User: The target is a bacterial SPOR domain-containing protein: MPDAVKSRYVIQLERPGERVDMEFVRALLGGTGVELDAEYGPVPVNPGLGRFVVRGFASPEARALAERIPGIKFFADARQQPVD

The starting nanobody, numbered sequentially, is: QVQLVESGGGSVQAGGSLRLSCAASGNISNVVNMGWFRQGPGKEREGVASILLDVGLTYYTDSVKGRFTISQDNAKNTIYLQMNSLKPEDTAMYFCAGVDKSYGKKYPGGEIIYWGRGTQVTVSS

Folding the sequences together gives this model.
Amino acid sequence: MPDAVKSRYVIQLERPGERVDMEFVRALLGGTGVELDAEYGPVPVNPGLGRFVVRGFASPEARALAERIPGIKFFADARQQPVD
Amino acid sequence: QVQLVESGGGSVQAGGSLRLSCAASGNISNVVNMGWFRQGPGKEREGVASILLDVGLTYYTDSVKGRFTISQDNAKNTIYLQMNSLKPEDTAMYFCAGVDKSYGKKYPGGEIIYWGRGTQVTVSS
């Protein structure tokens, strides 16, 4: 079977009260199959809501597993509209 | 190494508008997110809005949604904050901030968040 095509995403984490560093993100997404871009450490976005972004590659299956985790959203790695 | 310069602050009546600008210069290639924070009298500094520069994804704190719009001009390395329907509670010093992509890696001796000097916004009732 050919492997599923992986796409690049901006991966948003909303985890209020958590210390969000790359170790936390790797633990949270471990087992989903998401391949994180280690050169993009969690970048704080959205003031006051505990939101961070990372970048990574995922097949549709890996994305589906990751999106079941509370506070996880995927956006295409392309120009976006406001998300709030 | 990274310099952020705000402009556009001032005094307006409630219901008025202002547009803030923040120009980035220096070694900006690793700055991936820029945004605005504000600090009112006797209050903690709070985030207002931010933009993820390469994809244009924007974020807002709840109290400004529908009134403020963040935008960018990639050619000028500048972000803007259009502030409409201003209220006295928006009175604050507004600071531009830039975030290096290495923020979560934590490396010795490096500043990972860059701050401007701020621009005052005063909204009278």
């Amino acid at each position: 079977m050919p492997d599923a095509v992986k796409s690049r995403y901006v991966i948003q984490l909303e985890r209020p009260g958590e210390r969000v560093d790359m170790e936390f993100v790797r633990a949270l997404l471990g087992g989903t199959g998401v391949e994180l871009d280690a050169e993009y450490g969690p970048v704080p976005v959205n003031p006051g809501l505990g939101r961070f972004v990372v970048r990574g590659f995922a097949s549709p299956e890996a994305r589906a597993l990751a999106e079941r985790i509370p506070g996880i959203k995927f956006f295409a790695d392309a120009r976006q509209q406001p998300v709030d | 190494q990274v310099q952020l310069v705000e402009s556009g602050g001032g005094s307006v009546q409630a219901g008025g508008s202002l547009r803030l600008s923040c120009a980035a210069s220096g070694n900006i290639s690793n700055v991936v997110n820029m945004g605005w924070f504000r600090q009112g009298p006797g209050k903690e500094r709070e985030g207002v809005a931010s933009i993820l520069l390469d994809v244009g994804l924007t974020y807002y704190t709840d109290s400004v949604k529908g009134r403020f719009t963040i935008s960018q001009d990639n050619a000028k390395n500048t972000i803007y904050l259009q502030m409409n329907s201003l209220k006295p509670e928006d009175t604050a010093m507004y600071f531009c901030a830039g975030v290096d992509k290495s923020y979560g890696k934590k490396y010795p001796g490096g500043e990972i968040i860059y701050w401007g000097r701020g621009t005052q916004v005063t909204v009278s009732s």

Expert: All structures here are computed, so every effect on binding is a prediction rather than a measurement.

User: The first trial puts phenylalanine in place of Pro108, a CDR3 residue with no stable target contact. What happens?

Expert: Predicted affinity falls sharply, and the nanobody cannot be placed reliably. Proline restricts the backbone, so it may help shape the loop. The starting design remains the template.

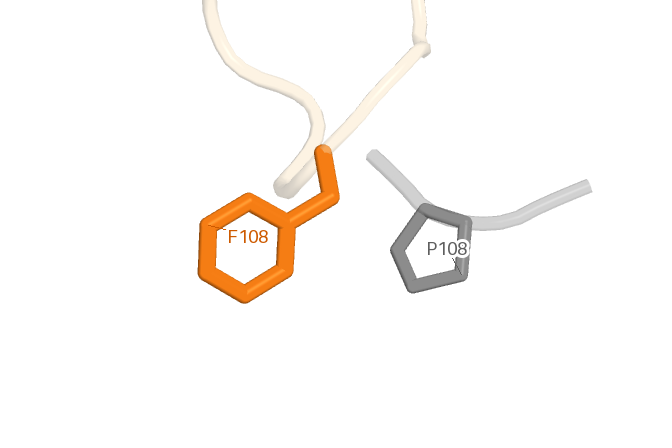
Phenylalanine in place of Pro108, with the old side chain gray and the new orange; target residues, blue in close-ups, are too distant to appear. The close-ups each come from a single predicted structure, whose polar contacts are dashed; the discussion ignores those that don't recur across predictions.

User: What about tyrosine in place of Gly110 and arginine in place of Ile113? Neither CDR3 residue consistently touches the target.

Expert: The pair is predicted to strengthen binding and becomes the template. The pose shifts, and Tyr110 lies against the target's Tyr40, Gly41, Pro42 and Val43, while Arg113 finds no partner. The ring plausibly covers this loop as glycine cannot, though the trial does not separate the two replacements.

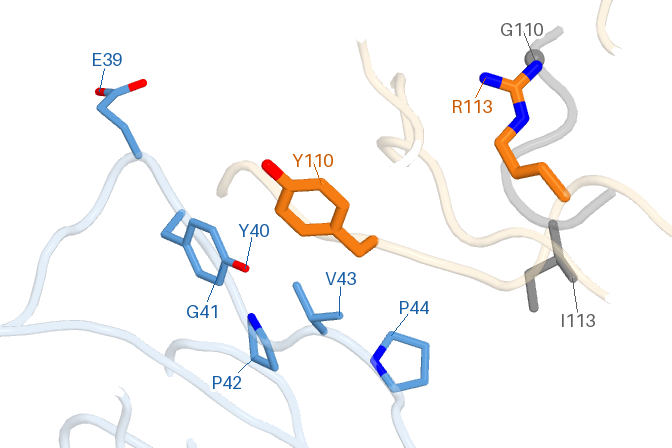
Tyrosine in place of Gly110 and arginine in place of Ile113, with target residues Glu39 through Pro44.

User: Next come leucine in place of Asn33 and glycine in place of Tyr110. Asn33, in CDR1, touches target Val43 and hydrogen-bonds to the Pro44 backbone; Tyr110 covers the target loop.

Expert: This is a poorer predicted binder. The pose moves, Leu33 meets target Val43 and Val45 without the hydrogen bond, and Gly110 only grazes target Pro44 and Phe52. Losing the ring, the bond or both could be responsible.

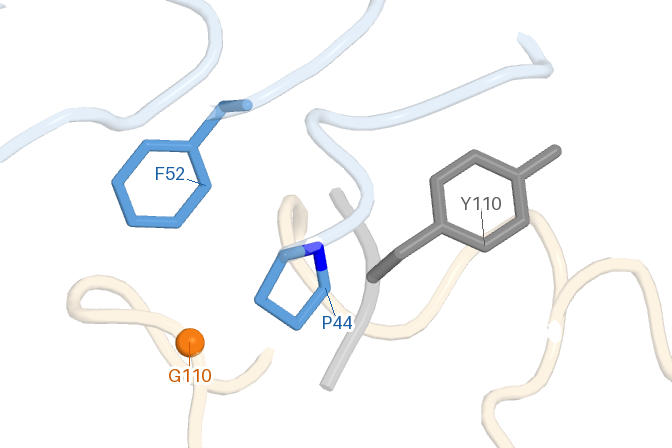
Glycine in place of Tyr110, with target Pro44 and Phe52.

User: And isoleucine in place of Val31, a CDR1 residue without lasting target contact?

Expert: Predicted affinity is about the same, so the template stays. Ile31 also makes no lasting contact, which probably leaves its extra carbon little to do.

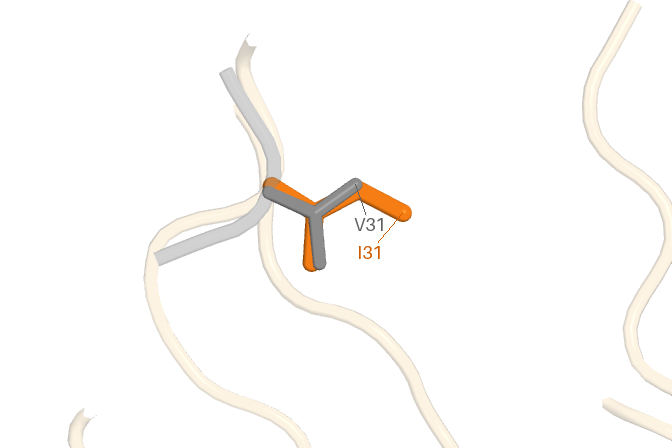
Isoleucine in place of Val31, with no target residue near enough to draw.

User: In this template, Pro108 brushes target Ala38, Gly41 and Pro42. How does phenylalanine in place of Pro108 fare here?

Expert: It is predicted to bind far more weakly, again without a dependable pose. Such light contacts hardly explain the loss, so loop shape remains a plausible cause.

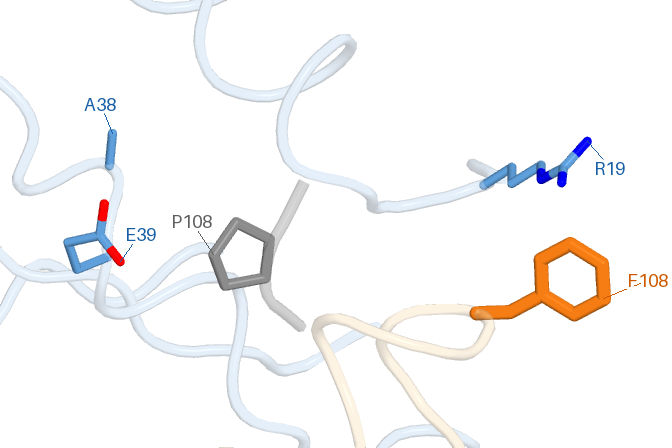
Phenylalanine in place of Pro108, with target Arg19, Ala38 and Glu39.

User: Suppose there is arginine in place of Pro108 and glycine in place of Tyr110, the two residues beside the target's loop?

Expert: The combination is computed to be unfavorable. In a shifted pose, Arg108 sits near the target's similarly charged Arg19, and Gly110 just skims target Pro47 and Phe52. Repulsion, altered loop shape and the missing ring could each contribute.

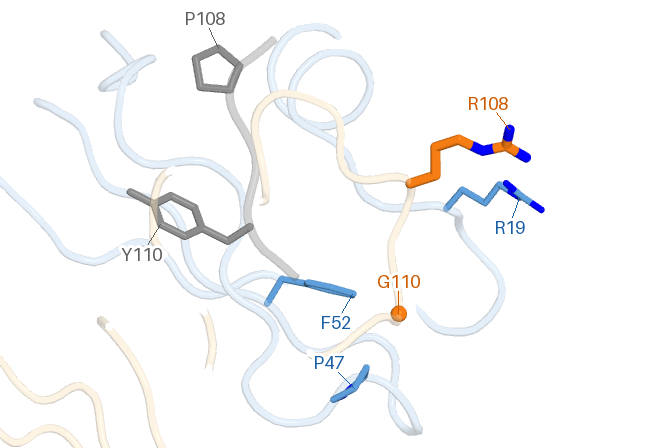
Arginine in place of Pro108 and glycine in place of Tyr110, with target Arg19, Pro47 and Phe52.

User: What does alanine in place of Tyr110 do alone, given the ring's contacts from target Tyr40 to Val43?

Expert: Predicted affinity drops steeply, and no trustworthy pose emerges. This isolates Tyr110 as important to the template, presumably because a methyl group cannot cover the same surface.

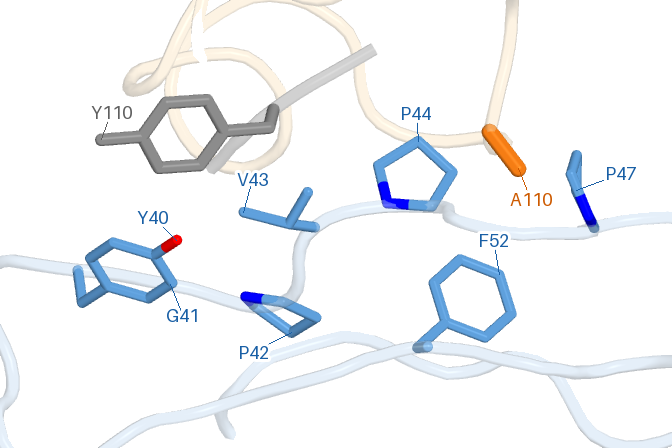
Alanine in place of Tyr110, with target Tyr40 through Pro44, Pro47 and Phe52.

User: How about serine in place of Pro108 with glycine in place of Tyr110? The proline lightly touches the target loop, and the tyrosine rests on it.

Expert: That makes a much poorer predicted binder, with its placement uncertain. The pair may loosen CDR3 while removing its packing surface, but their shares cannot be separated. The template keeps both Pro108 and Tyr110.

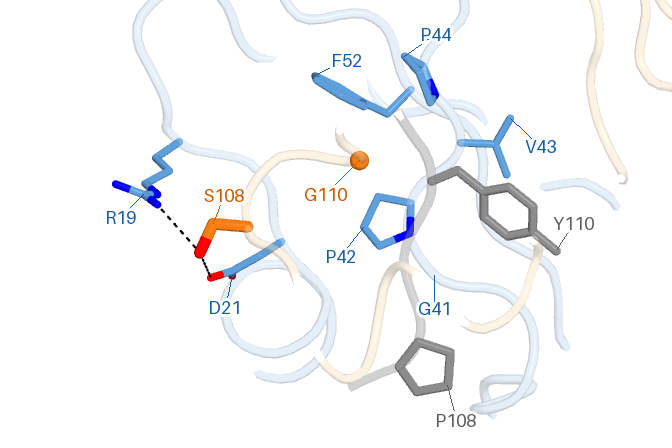
Serine in place of Pro108 and glycine in place of Tyr110, with target residues including Arg19, Pro42 and Phe52.

User: In CDR2, Tyr59 lies against target Gln12 and Val45. What about leucine in place of Tyr59?

Expert: Predicted affinity rises greatly, and this becomes the template. Leu59 nestles against target Val45 and Phe75. Elsewhere, binder Phe37 reaches target Pro47, binder Ile112 meets target Pro44, and the binder's Gly47 backbone hydrogen-bonds to target Asn46. A slimmer, flexible side chain may let the surfaces settle together better than the ring does.

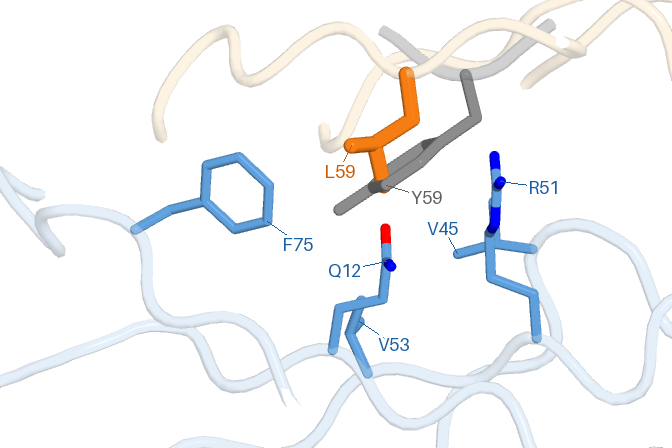
Leucine in place of Tyr59, with target Gln12, Val45, Arg51, Val53 and Phe75.

User: Pro108 now grazes target Ala38, Glu39, Gly41 and Pro42. What does lysine in place of Pro108 give?

Expert: It is predicted to weaken binding and is not kept. Lys108 forms no lasting contact, even with acidic Glu39, although binder Tyr110 gains a hydrogen bond to that residue's backbone. The result again suggests a structural role for proline.

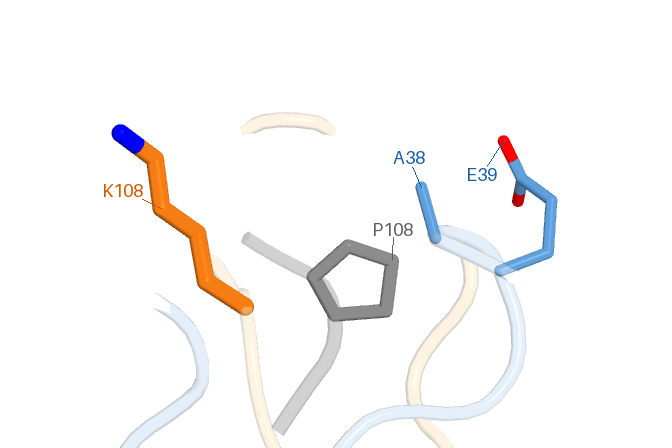
Lysine in place of Pro108, with target Ala38 and Glu39.

User: Take phenylalanine in place of Leu53 and glutamate in place of Asp54, both in CDR2. Leu53 has no regular target contact, while Asp54 forms a salt bridge with target Arg55.

Expert: Together they are computed to be strongly unfavorable. Glu54 keeps the bridge and touches target Tyr40, while Phe53 has no partner. Binder Leu52 loses target Val10, and binder Val55 moves from target Ala78 to Val10. The larger side chains may disturb CDR2 packing, though neither can be singled out.

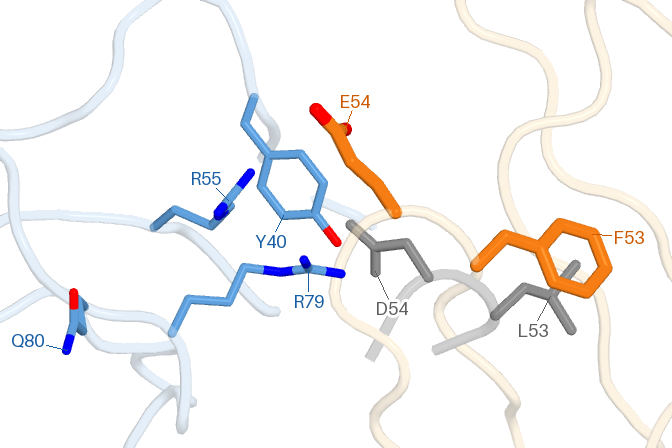
Phenylalanine in place of Leu53 and glutamate in place of Asp54, with target Tyr40, Arg55, Arg79 and Gln80.

User: And arginine in place of Leu52, the CDR2 residue resting on target Val10 and Val53?

Expert: The variant is predicted to bind much more weakly, and its pose is unresolved. Two valines offer nothing to offset a buried charge, which likely makes arginine a poor match.

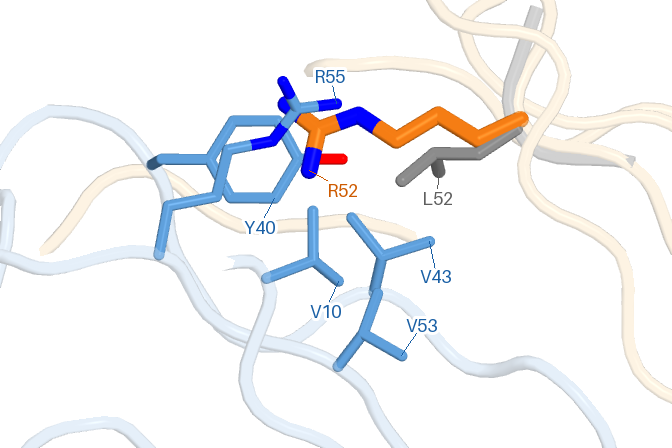
Arginine in place of Leu52, with target Val10, Tyr40, Val43, Val53 and Arg55.

User: What about isoleucine in place of Leu59 and isoleucine in place of Tyr107? Leu59 touches target Val45 and Phe75, and Tyr107, in CDR3, touches target Met22.

Expert: Predicted affinity falls a long way, so the template is unchanged. Ile59 keeps Val45 but loses Phe75, Ile107 has no persistent contact, and binder Lys65 approaches the like charge of target Lys73. Isoleucine's branching near the backbone may fit poorly at 59, but the loss at 107 could matter too.

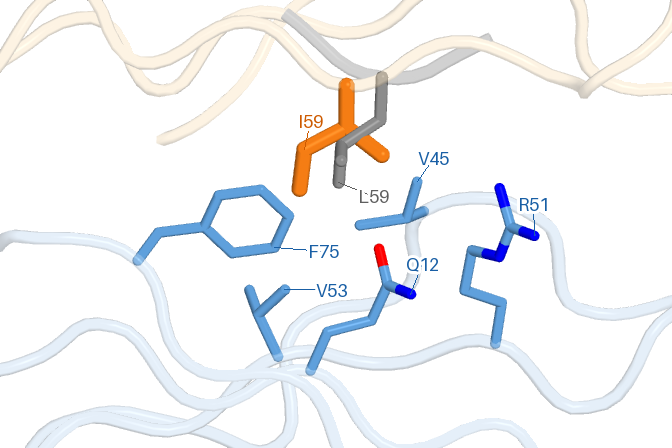
Isoleucine in place of Leu59, with target Gln12, Val45, Arg51, Val53 and Phe75.

User: How does glutamine in place of Leu59 compare, given leucine's nonpolar contacts with target Val45 and Phe75?

Expert: It is a better predicted binder and becomes the template. Gln59 gives up Phe75 but packs against target Val45 and Arg51, hydrogen-bonding to the former's backbone and to the latter. Binder Ser50 also bonds to the Val45 backbone, though some contacts gained with leucine disappear. Glutamine seems to retain a slim shape while satisfying polar groups that leucine cannot.

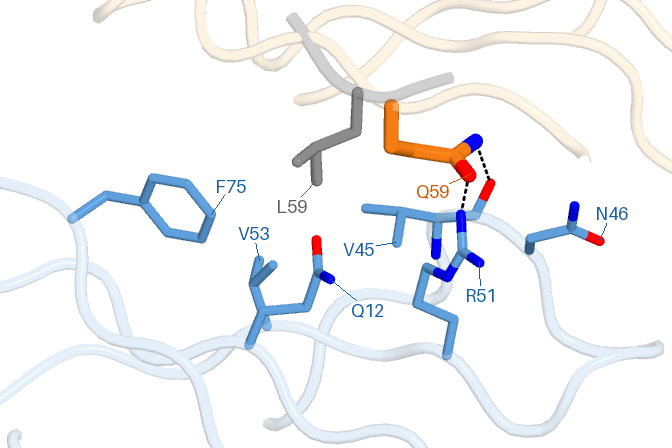
Glutamine in place of Leu59, with target residues including Val45, Arg51 and Phe75.

User: Asn33 now only skims target Val43, Pro44 and Val45. What about valine in place of Asn33?

Expert: Predicted binding is essentially unchanged, and the template keeps asparagine. Val33 brushes the same residues, so polarity here seems to matter little in this pose.

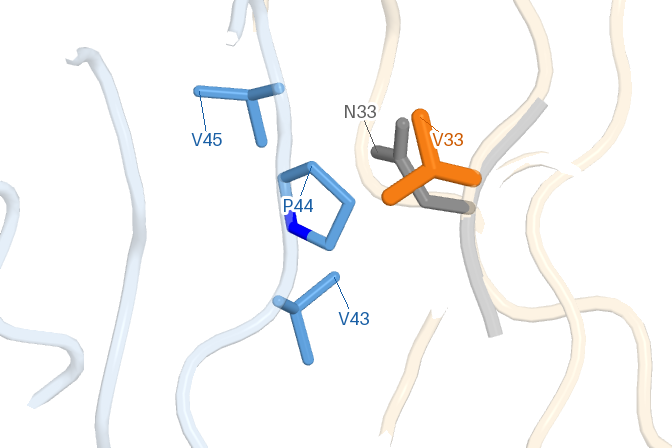
Valine in place of Asn33, with target Val43, Pro44 and Val45.

User: And arginine in place of Lys105, a CDR3 residue with no sustained target contact in this template?

Expert: The replacement is computed to be roughly neutral and is not adopted. Arg105 preserves the charge and likewise finds no partner, which probably explains the similarity.

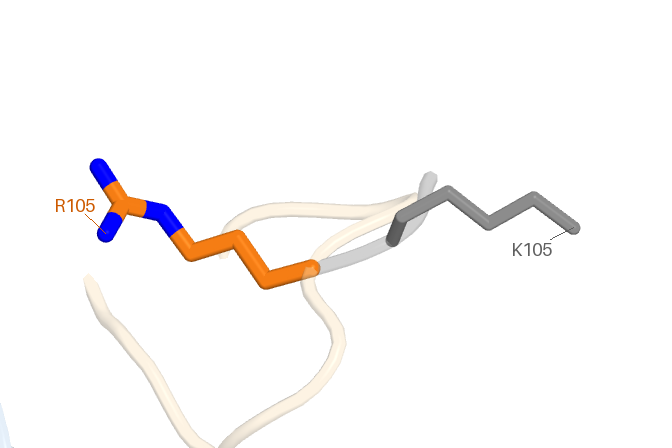
Arginine in place of Lys105, with no target residue within drawing range.

User: Val31 still makes no stable target contact. What does isoleucine in place of Val31 do on this template?

Expert: Predicted affinity holds level, and valine stays. Ile31 remains unengaged, apparently lying outside the interface.

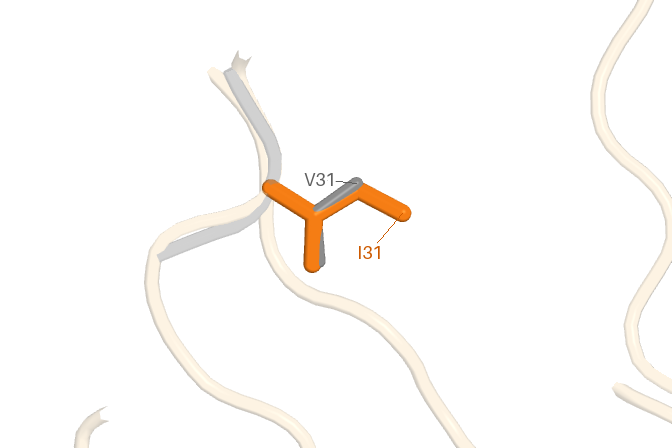
Isoleucine in place of Val31, with no target residue close enough to show.

User: Which design is best overall, and what does this target want from a binder?

Expert: The best carries glutamine in place of Tyr59, tyrosine in place of Gly110 and arginine in place of Ile113. It is predicted to bind far more tightly than the start, with a confidently modeled interface: QVQLVESGGGSVQAGGSLRLSCAASGNISNVVNMGWFRQGPGKEREGVASILLDVGLTQYTDSVKGRFTISQDNAKNTIYLQMNSLKPEDTAMYFCAGVDKSYGKKYPGYEIRYWGRGTQVTVSS

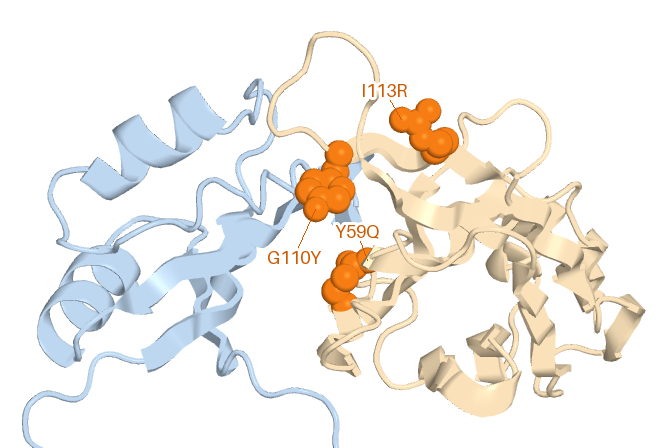
The whole final complex, with the target pale blue, the binder pale orange and side chains differing from the start as orange spheres.

The predictions favor an aromatic ring at binder position 110, covering target Tyr40 through Val43, with proline kept at 108. At 59 they favor a slim side chain that both packs and hydrogen-bonds at target Val45 and Arg51: glutamine leads, then leucine, then tyrosine. Binder Leu52 supplies nonpolar packing on target Val10 and Val53, Leu57 covers target Val10 and Phe75, and Asp54 pairs with target Arg55, although the latter two binder positions are never tested alone. Arg113 is carried along without evidence of its own benefit.

The predictions argue against small residues at 110, replacing Pro108, arginine at 52, enlarging 53 and 54 together, and paired isoleucines at 59 and 107. The modest replacements tried alone at 31, 33 and 105 make little computed difference.